The surface this nanobody covers on 1-pyrroline-5-carboxylate dehydrogenase from Gammaproteobacteria consists of a helix, the strand beside it and the neighboring loops. The target sequence may represent just one domain of the enzyme.

Target: MIKQIFSVDLYIRIYANKYIIRDITNPAAPEQTFESPDAFTTERLLVGRFSVGESVLKNAIKVFCSKKWLTPSPRVLIQPMDMTEGGLSEVEDRLFRELALGAGARKVVIWVGKELSVIEAQEKLDTKG

Starting nanobody: EVQLVESGGGLVQPGGSLRLSCAASGGDLSTFDVGWFRQAPGKEREFVAAIFRDPNTRAYADSVKGRFTISADNSKNTAYLQMNSLKPEDTAVYYCAKIEDYKLTDWGQGTLVTVSS

Numbering runs sequentially along each chain, with no antibody scheme. Every structure and every change in binding described here comes from calculations on predicted interfaces, and none is measured.

At the start, the binder's Phe47 and Phe52 rest against the target helix at Val63, its Asp33 forms a salt bridge with target Lys62, and its Asp62 hydrogen bonds to Gln32 and Thr33 on the strand. Each candidate is compared with the parent sequence, meaning the best design up to that point.

The first candidate, F52L with N56S, scores far below the parent sequence. In the binder's CDR2, Phe52 lies against target Asn59 and Val63, while Asn56 has no stable contact. The variant cannot be placed reliably on the target. Losing the broad aromatic ring is a plausible cause, though the two substitutions are not separated.

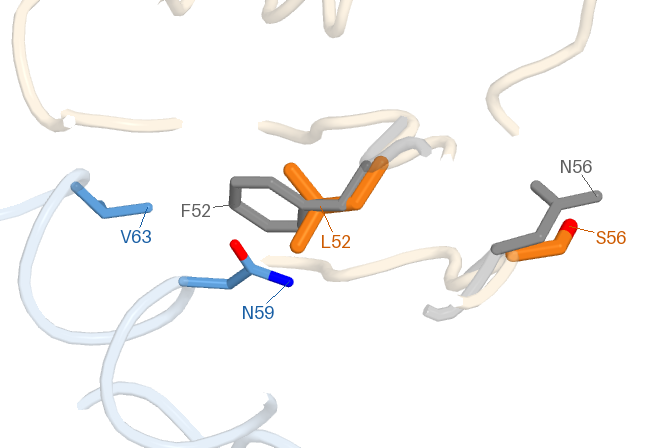
F52L and N56S laid onto the earlier pose near target Asn59 and Val63, with old side chains gray, new ones orange and target residues blue. These views use one predicted model apiece and draw its polar contacts as dashes; some don't hold up in repeat predictions, and the text doesn't count them.

D101Q, in CDR3, is expected to be a stronger binder. Asp101 only grazes target Lys62, whereas glutamine packs against it, and the binder's Leu104 shifts from target Ser66 to Trp69. Giving up a negative charge near a lysine may seem odd, but the aspartate shows no salt bridge, and the longer side chain may simply reach better. Gln101 joins the parent sequence.

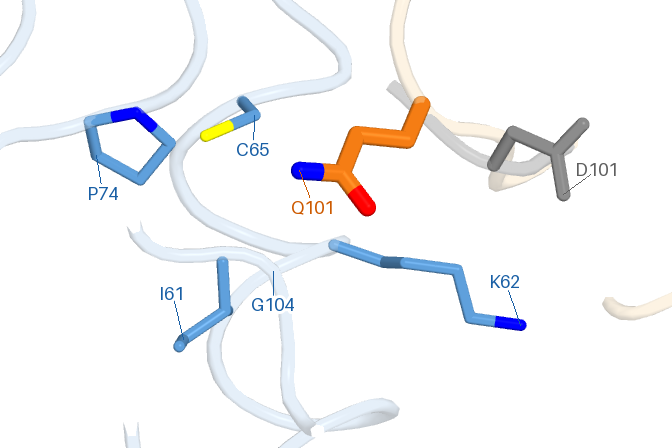
D101Q with target Ile61, Lys62, Cys65, Pro74 and Gly104.

Pairing F52L with I99Q is strongly disfavored by the calculation. In the parent sequence, Phe52 and CDR3's Ile99 both lean on the target helix, the isoleucine at Lys62. The variant adopts another pose, with Leu52 against target Phe6 and Arg106, and Gln99 touching Phe6 and hydrogen bonding to its backbone. These new contacts apparently do not make up for the old ones.

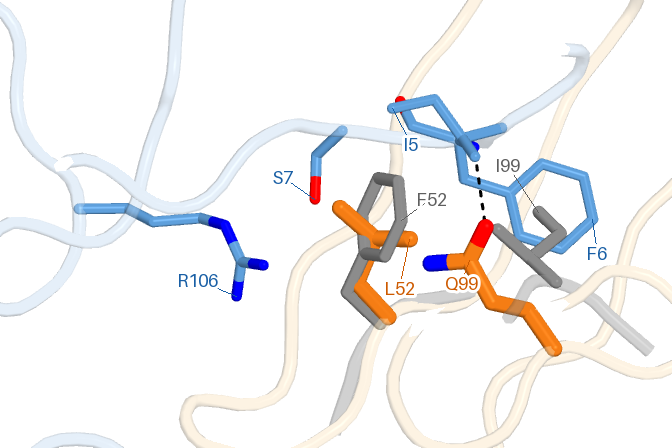
F52L and I99Q, with the old binder laid onto the variant's pose, near target Ile5, Phe6, Ser7 and Arg106.

Y102L scores far below the parent sequence. The CDR3 tyrosine rests on target Ser73 and hydrogen bonds both to it and to the backbone of target Gly104. Leucine has neither a ring nor a polar group, which may be why its placement on the target becomes uncertain.

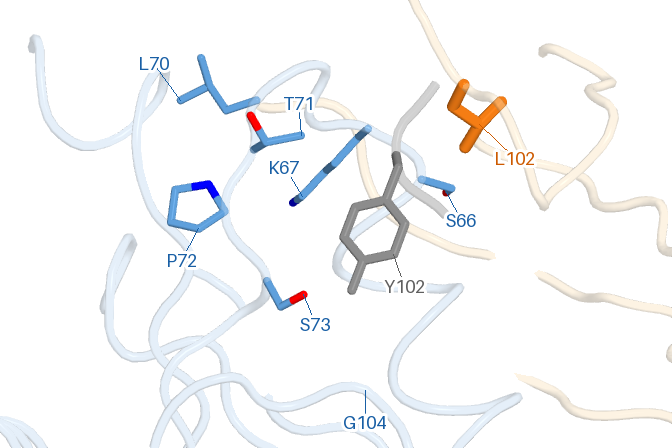
Y102L laid onto the earlier pose, with target Ser66, Lys67, Leu70 through Ser73, and Gly104.

With I99E, the nanobody is expected to be a much weaker binder. Ile99 lies against target Lys62, so a glutamate might look like a ready salt bridge, yet no dependable pose emerges. A lysine also has a long hydrocarbon stem, and this contact may rely on nonpolar packing against it.

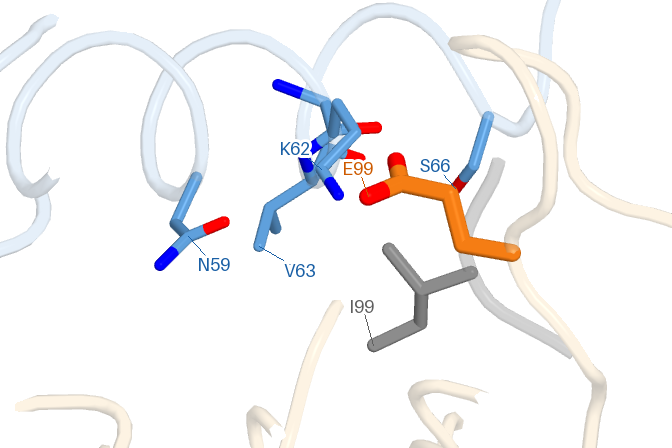
I99E laid onto the earlier pose, with target Asn59, Lys62, Val63 and Ser66.

The calculation heavily disfavors T57R combined with L104N. Binder Thr57 in CDR2 touches target Pro37, and Leu104 in CDR3 touches target Trp69. The variant has no well-defined position. Both substitutions put more polar groups against nonpolar rings, and either could be responsible.

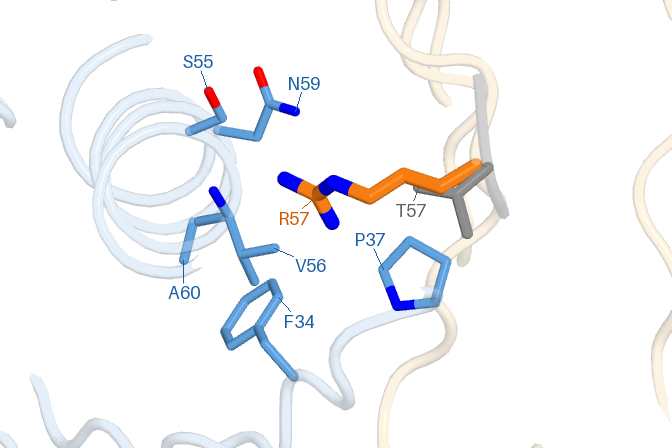
T57R laid onto the earlier pose, with target Phe34, Pro37, Ser55, Val56, Asn59 and Ala60.

F52M on its own scores far below the parent sequence. The ring that covers target Asn59 and Val63 gives way to a flexible chain, and the model no longer settles on a pose. Since methionine is also hydrophobic, this isolated substitution suggests that the site depends on phenylalanine's flat, rigid shape.

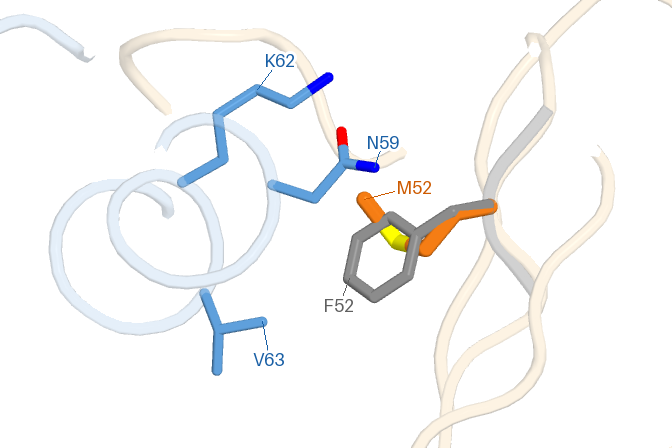
F52M laid onto the earlier pose, with target Asn59, Lys62 and Val63.

A59W together with Y102W is expected to be a much stronger binder. In CDR2, Ala59 reaches only target Phe34. Tryptophan keeps that contact, extends to Val56, Asn59 and Ala60 on the target helix, and hydrogen bonds to the backbone of target Glu35, apparently filling the space between strand and helix. Trp102 stays against target Ser73, trading the tyrosine's hydrogen bonds for one from its own backbone to target Thr71.

The gain comes even though binder Asp33 loses its salt bridge and binder Pro55 leaves target Ser55. The new contacts point toward Trp59, but the credit cannot be divided. Both tryptophans are carried forward.

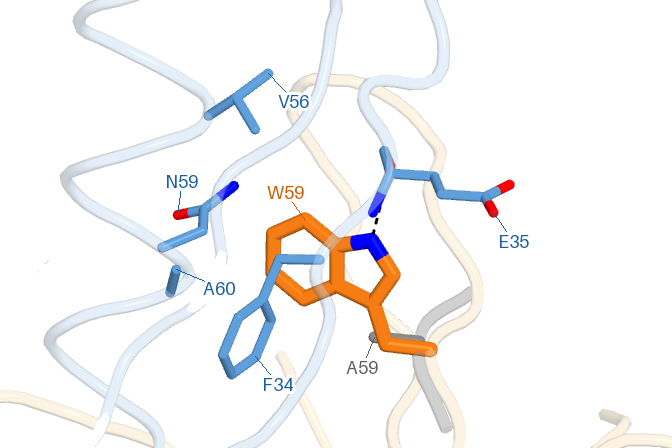
A59W with target Phe34, Glu35, Val56, Asn59 and Ala60.

Combining F52L with N56F scores far below this new parent sequence. Binder Phe52 now spans target Asn59, Lys62 and Val63, while Asn56 just brushes target Pro37. The variant's pose is unreliable, so a ring added at position 56 does not appear to replace the one removed at 52.

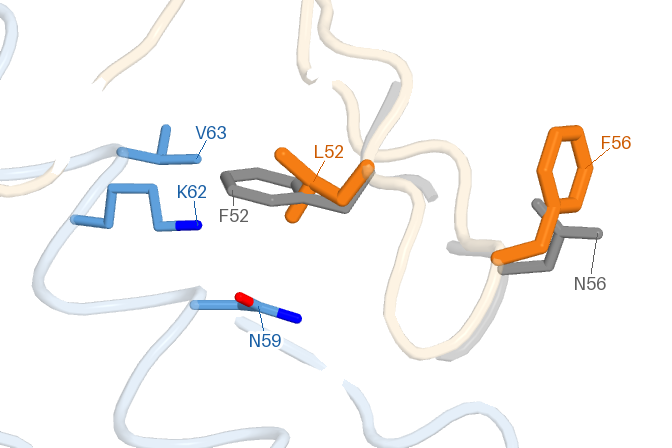
F52L and N56F with target Asn59, Lys62 and Val63.

N56M with E100D is favored by the calculation. Met56 skims target Pro37, much as the asparagine does. In CDR3, Glu100 has only a glancing contact with target Ser66, and Asp100 is similarly light on Ser66 and Lys67. Binder Gln101 also stops packing against target Lys62. These contacts do not explain the improvement, but both substitutions enter the parent sequence.

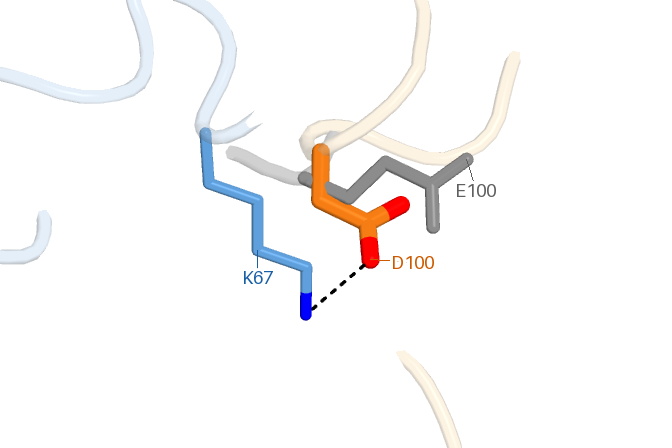
E100D with target Lys67.

The candidate carrying F52R and T57S is expected to be a far weaker binder. Arginine brings a positive charge to the position that packs against target Lys62 and Val63, and serine removes a methyl group beside target Pro37. Either might contribute to the model's failure to place the binder with confidence.

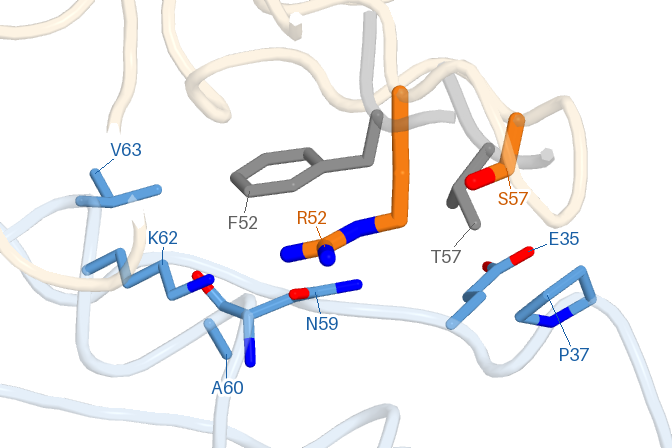
F52R and T57S laid onto the earlier pose, with target Glu35, Pro37, Asn59, Ala60, Lys62 and Val63.

D54N plus W59F scores far below the parent sequence. Binder Asn54 retains the backbone hydrogen bond that Asp54 makes to target Asn59. Binder Phe59 still meets target Phe34 and Asn59, but loses Val56, Ala60 and the hydrogen bond to the Glu35 backbone. The smaller ring, lacking an indole NH, is the likelier cause, although the lost charge at position 54 could also matter.

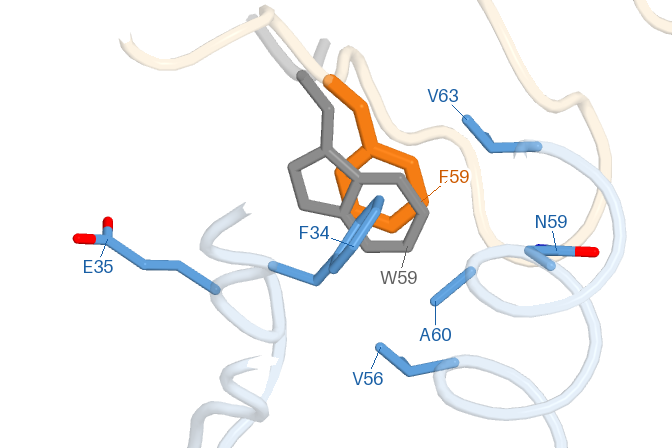
W59F with target Phe34, Glu35, Val56, Asn59, Ala60 and Val63.

F52W with D100E is strongly disfavored. The second substitution restores the original glutamate at a position only loosely touching target Ser66 and Lys67, while the first enlarges the ring on the target helix. No trustworthy pose results. Tryptophan may be too bulky here, though it is not tested alone.

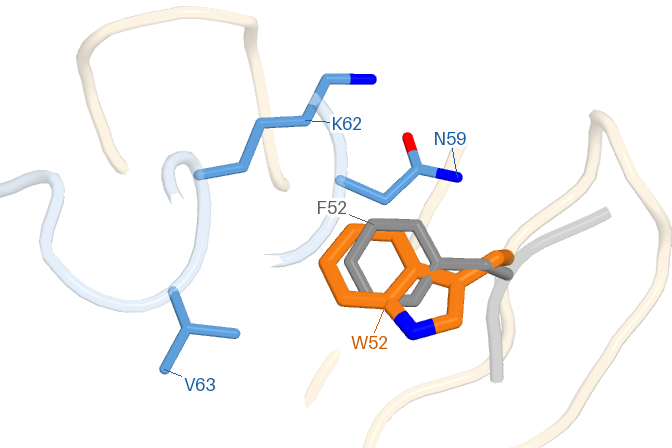
F52W with target Asn59, Lys62 and Val63.

For I99R, the prediction is a much weaker binder. Isoleucine's packing against target Lys62 is exchanged for a long, positive side chain, and the binding position becomes uncertain. Charge repulsion is possible, but glutamate also fares badly here, so the loss of a compact nonpolar group better fits both results.

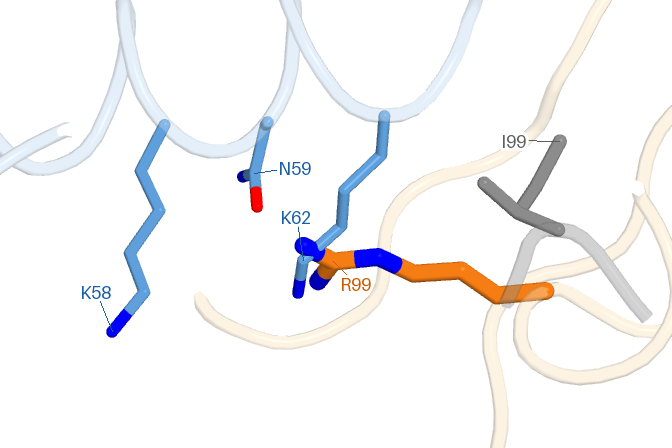
I99R laid onto the earlier pose, with target Lys58, Asn59 and Lys62.

F52L alongside I99P scores far below the parent sequence. Both positions leave the target helix as the binder takes a different pose, with Leu52 against target Phe6, Pro72 and Arg106, and Pro99 against target Gln4, Ile5 and Phe6. This resembles the F52L and I99Q candidate, and again suggests that the original pair helps hold the binder on the helix.

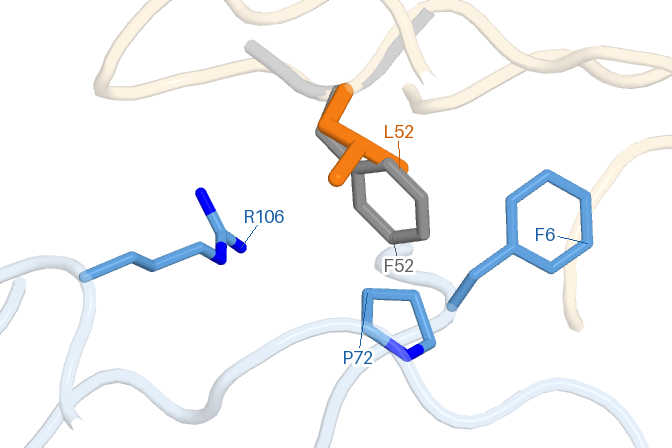
F52L, with the old binder laid onto the variant's pose, near target Phe6, Pro72 and Arg106.

The calculation strongly disfavors F52L with T57Y. Tyrosine could in principle stack on target Pro37, which binder Thr57 touches, but the variant has no convincing pose. Because every candidate lacking Phe52 fares badly, this says little about tyrosine itself.

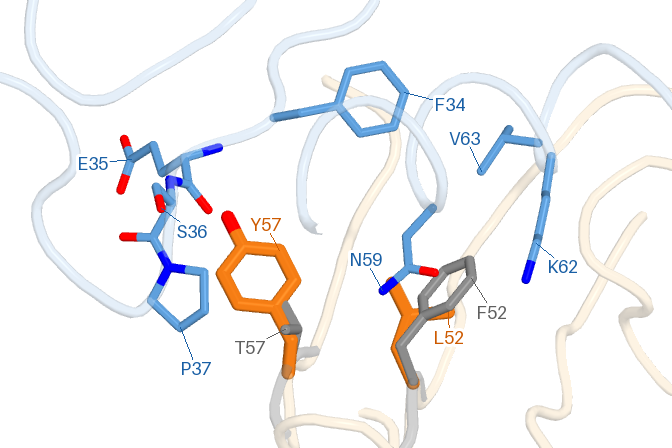
F52L and T57Y laid onto the earlier pose, with target Phe34 through Pro37, Asn59, Lys62 and Val63.

D54F with P55S is expected to be a far weaker binder. In the parent sequence, Asp54 hydrogen bonds through its backbone to target Asn59, and Pro55 rests on target Pro37. The variant cannot be positioned reliably. Adding a bulky ring while removing a rigid proline may reshape this turn of CDR2.

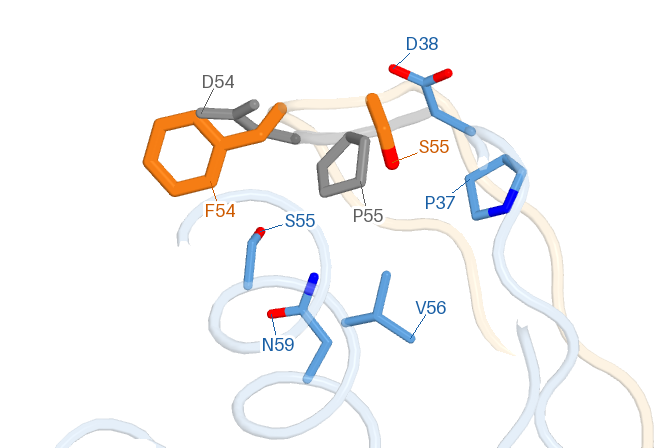
D54F and P55S with target Pro37, Asp38, Ser55, Val56 and Asn59.

The best design overall carries N56M, A59W, E100D, D101Q and Y102W, and it scores far above the starting nanobody, with a confidently predicted interface.

Final sequence: EVQLVESGGGLVQPGGSLRLSCAASGGDLSTFDVGWFRQAPGKEREFVAAIFRDPMTRWYADSVKGRFTISADNSKNTAYLQMNSLKPEDTAVYYCAKIDQWKLTDWGQGTLVTVSS

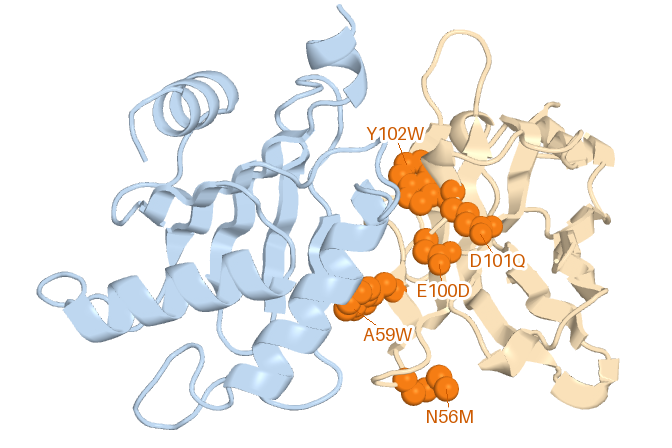
The whole final complex, with the target pale blue, the binder pale orange and side chains that differ from the start shown as orange spheres.

The predictions favor a binder that covers the target helix with closely fitting, largely nonpolar side chains. That means phenylalanine at binder position 52, over target Asn59, Lys62 and Val63, and isoleucine at 99, against Lys62. They also favor tryptophan at binder position 59, where it spans strand and helix and hydrogen bonds to the target's Glu35 backbone.

At binder position 102, a large aromatic that can hydrogen bond appears to suit the target. In the final model, Trp102 sits against target Val63 and Phe64 and bonds to the backbone of Lys62 and Val63, so its exact partners vary between predictions. Glutamine is favored over aspartate at 101, while Met56 and Asp100 are supported only as a pair. Around this core, binder Pro55 and Thr57 flank target Pro37, and binder Asp54 bonds to target Asn59. The framework's Phe47 and Asp62 keep their contacts with helix and strand, though neither is varied.

The calculations argue against replacing binder Phe52, even with another hydrophobic residue, against either charge at position 99, and against leucine at 102. Shrinking Trp59 or remodeling the turn at 54 and 55 also looks unfavorable, although that evidence comes from paired substitutions.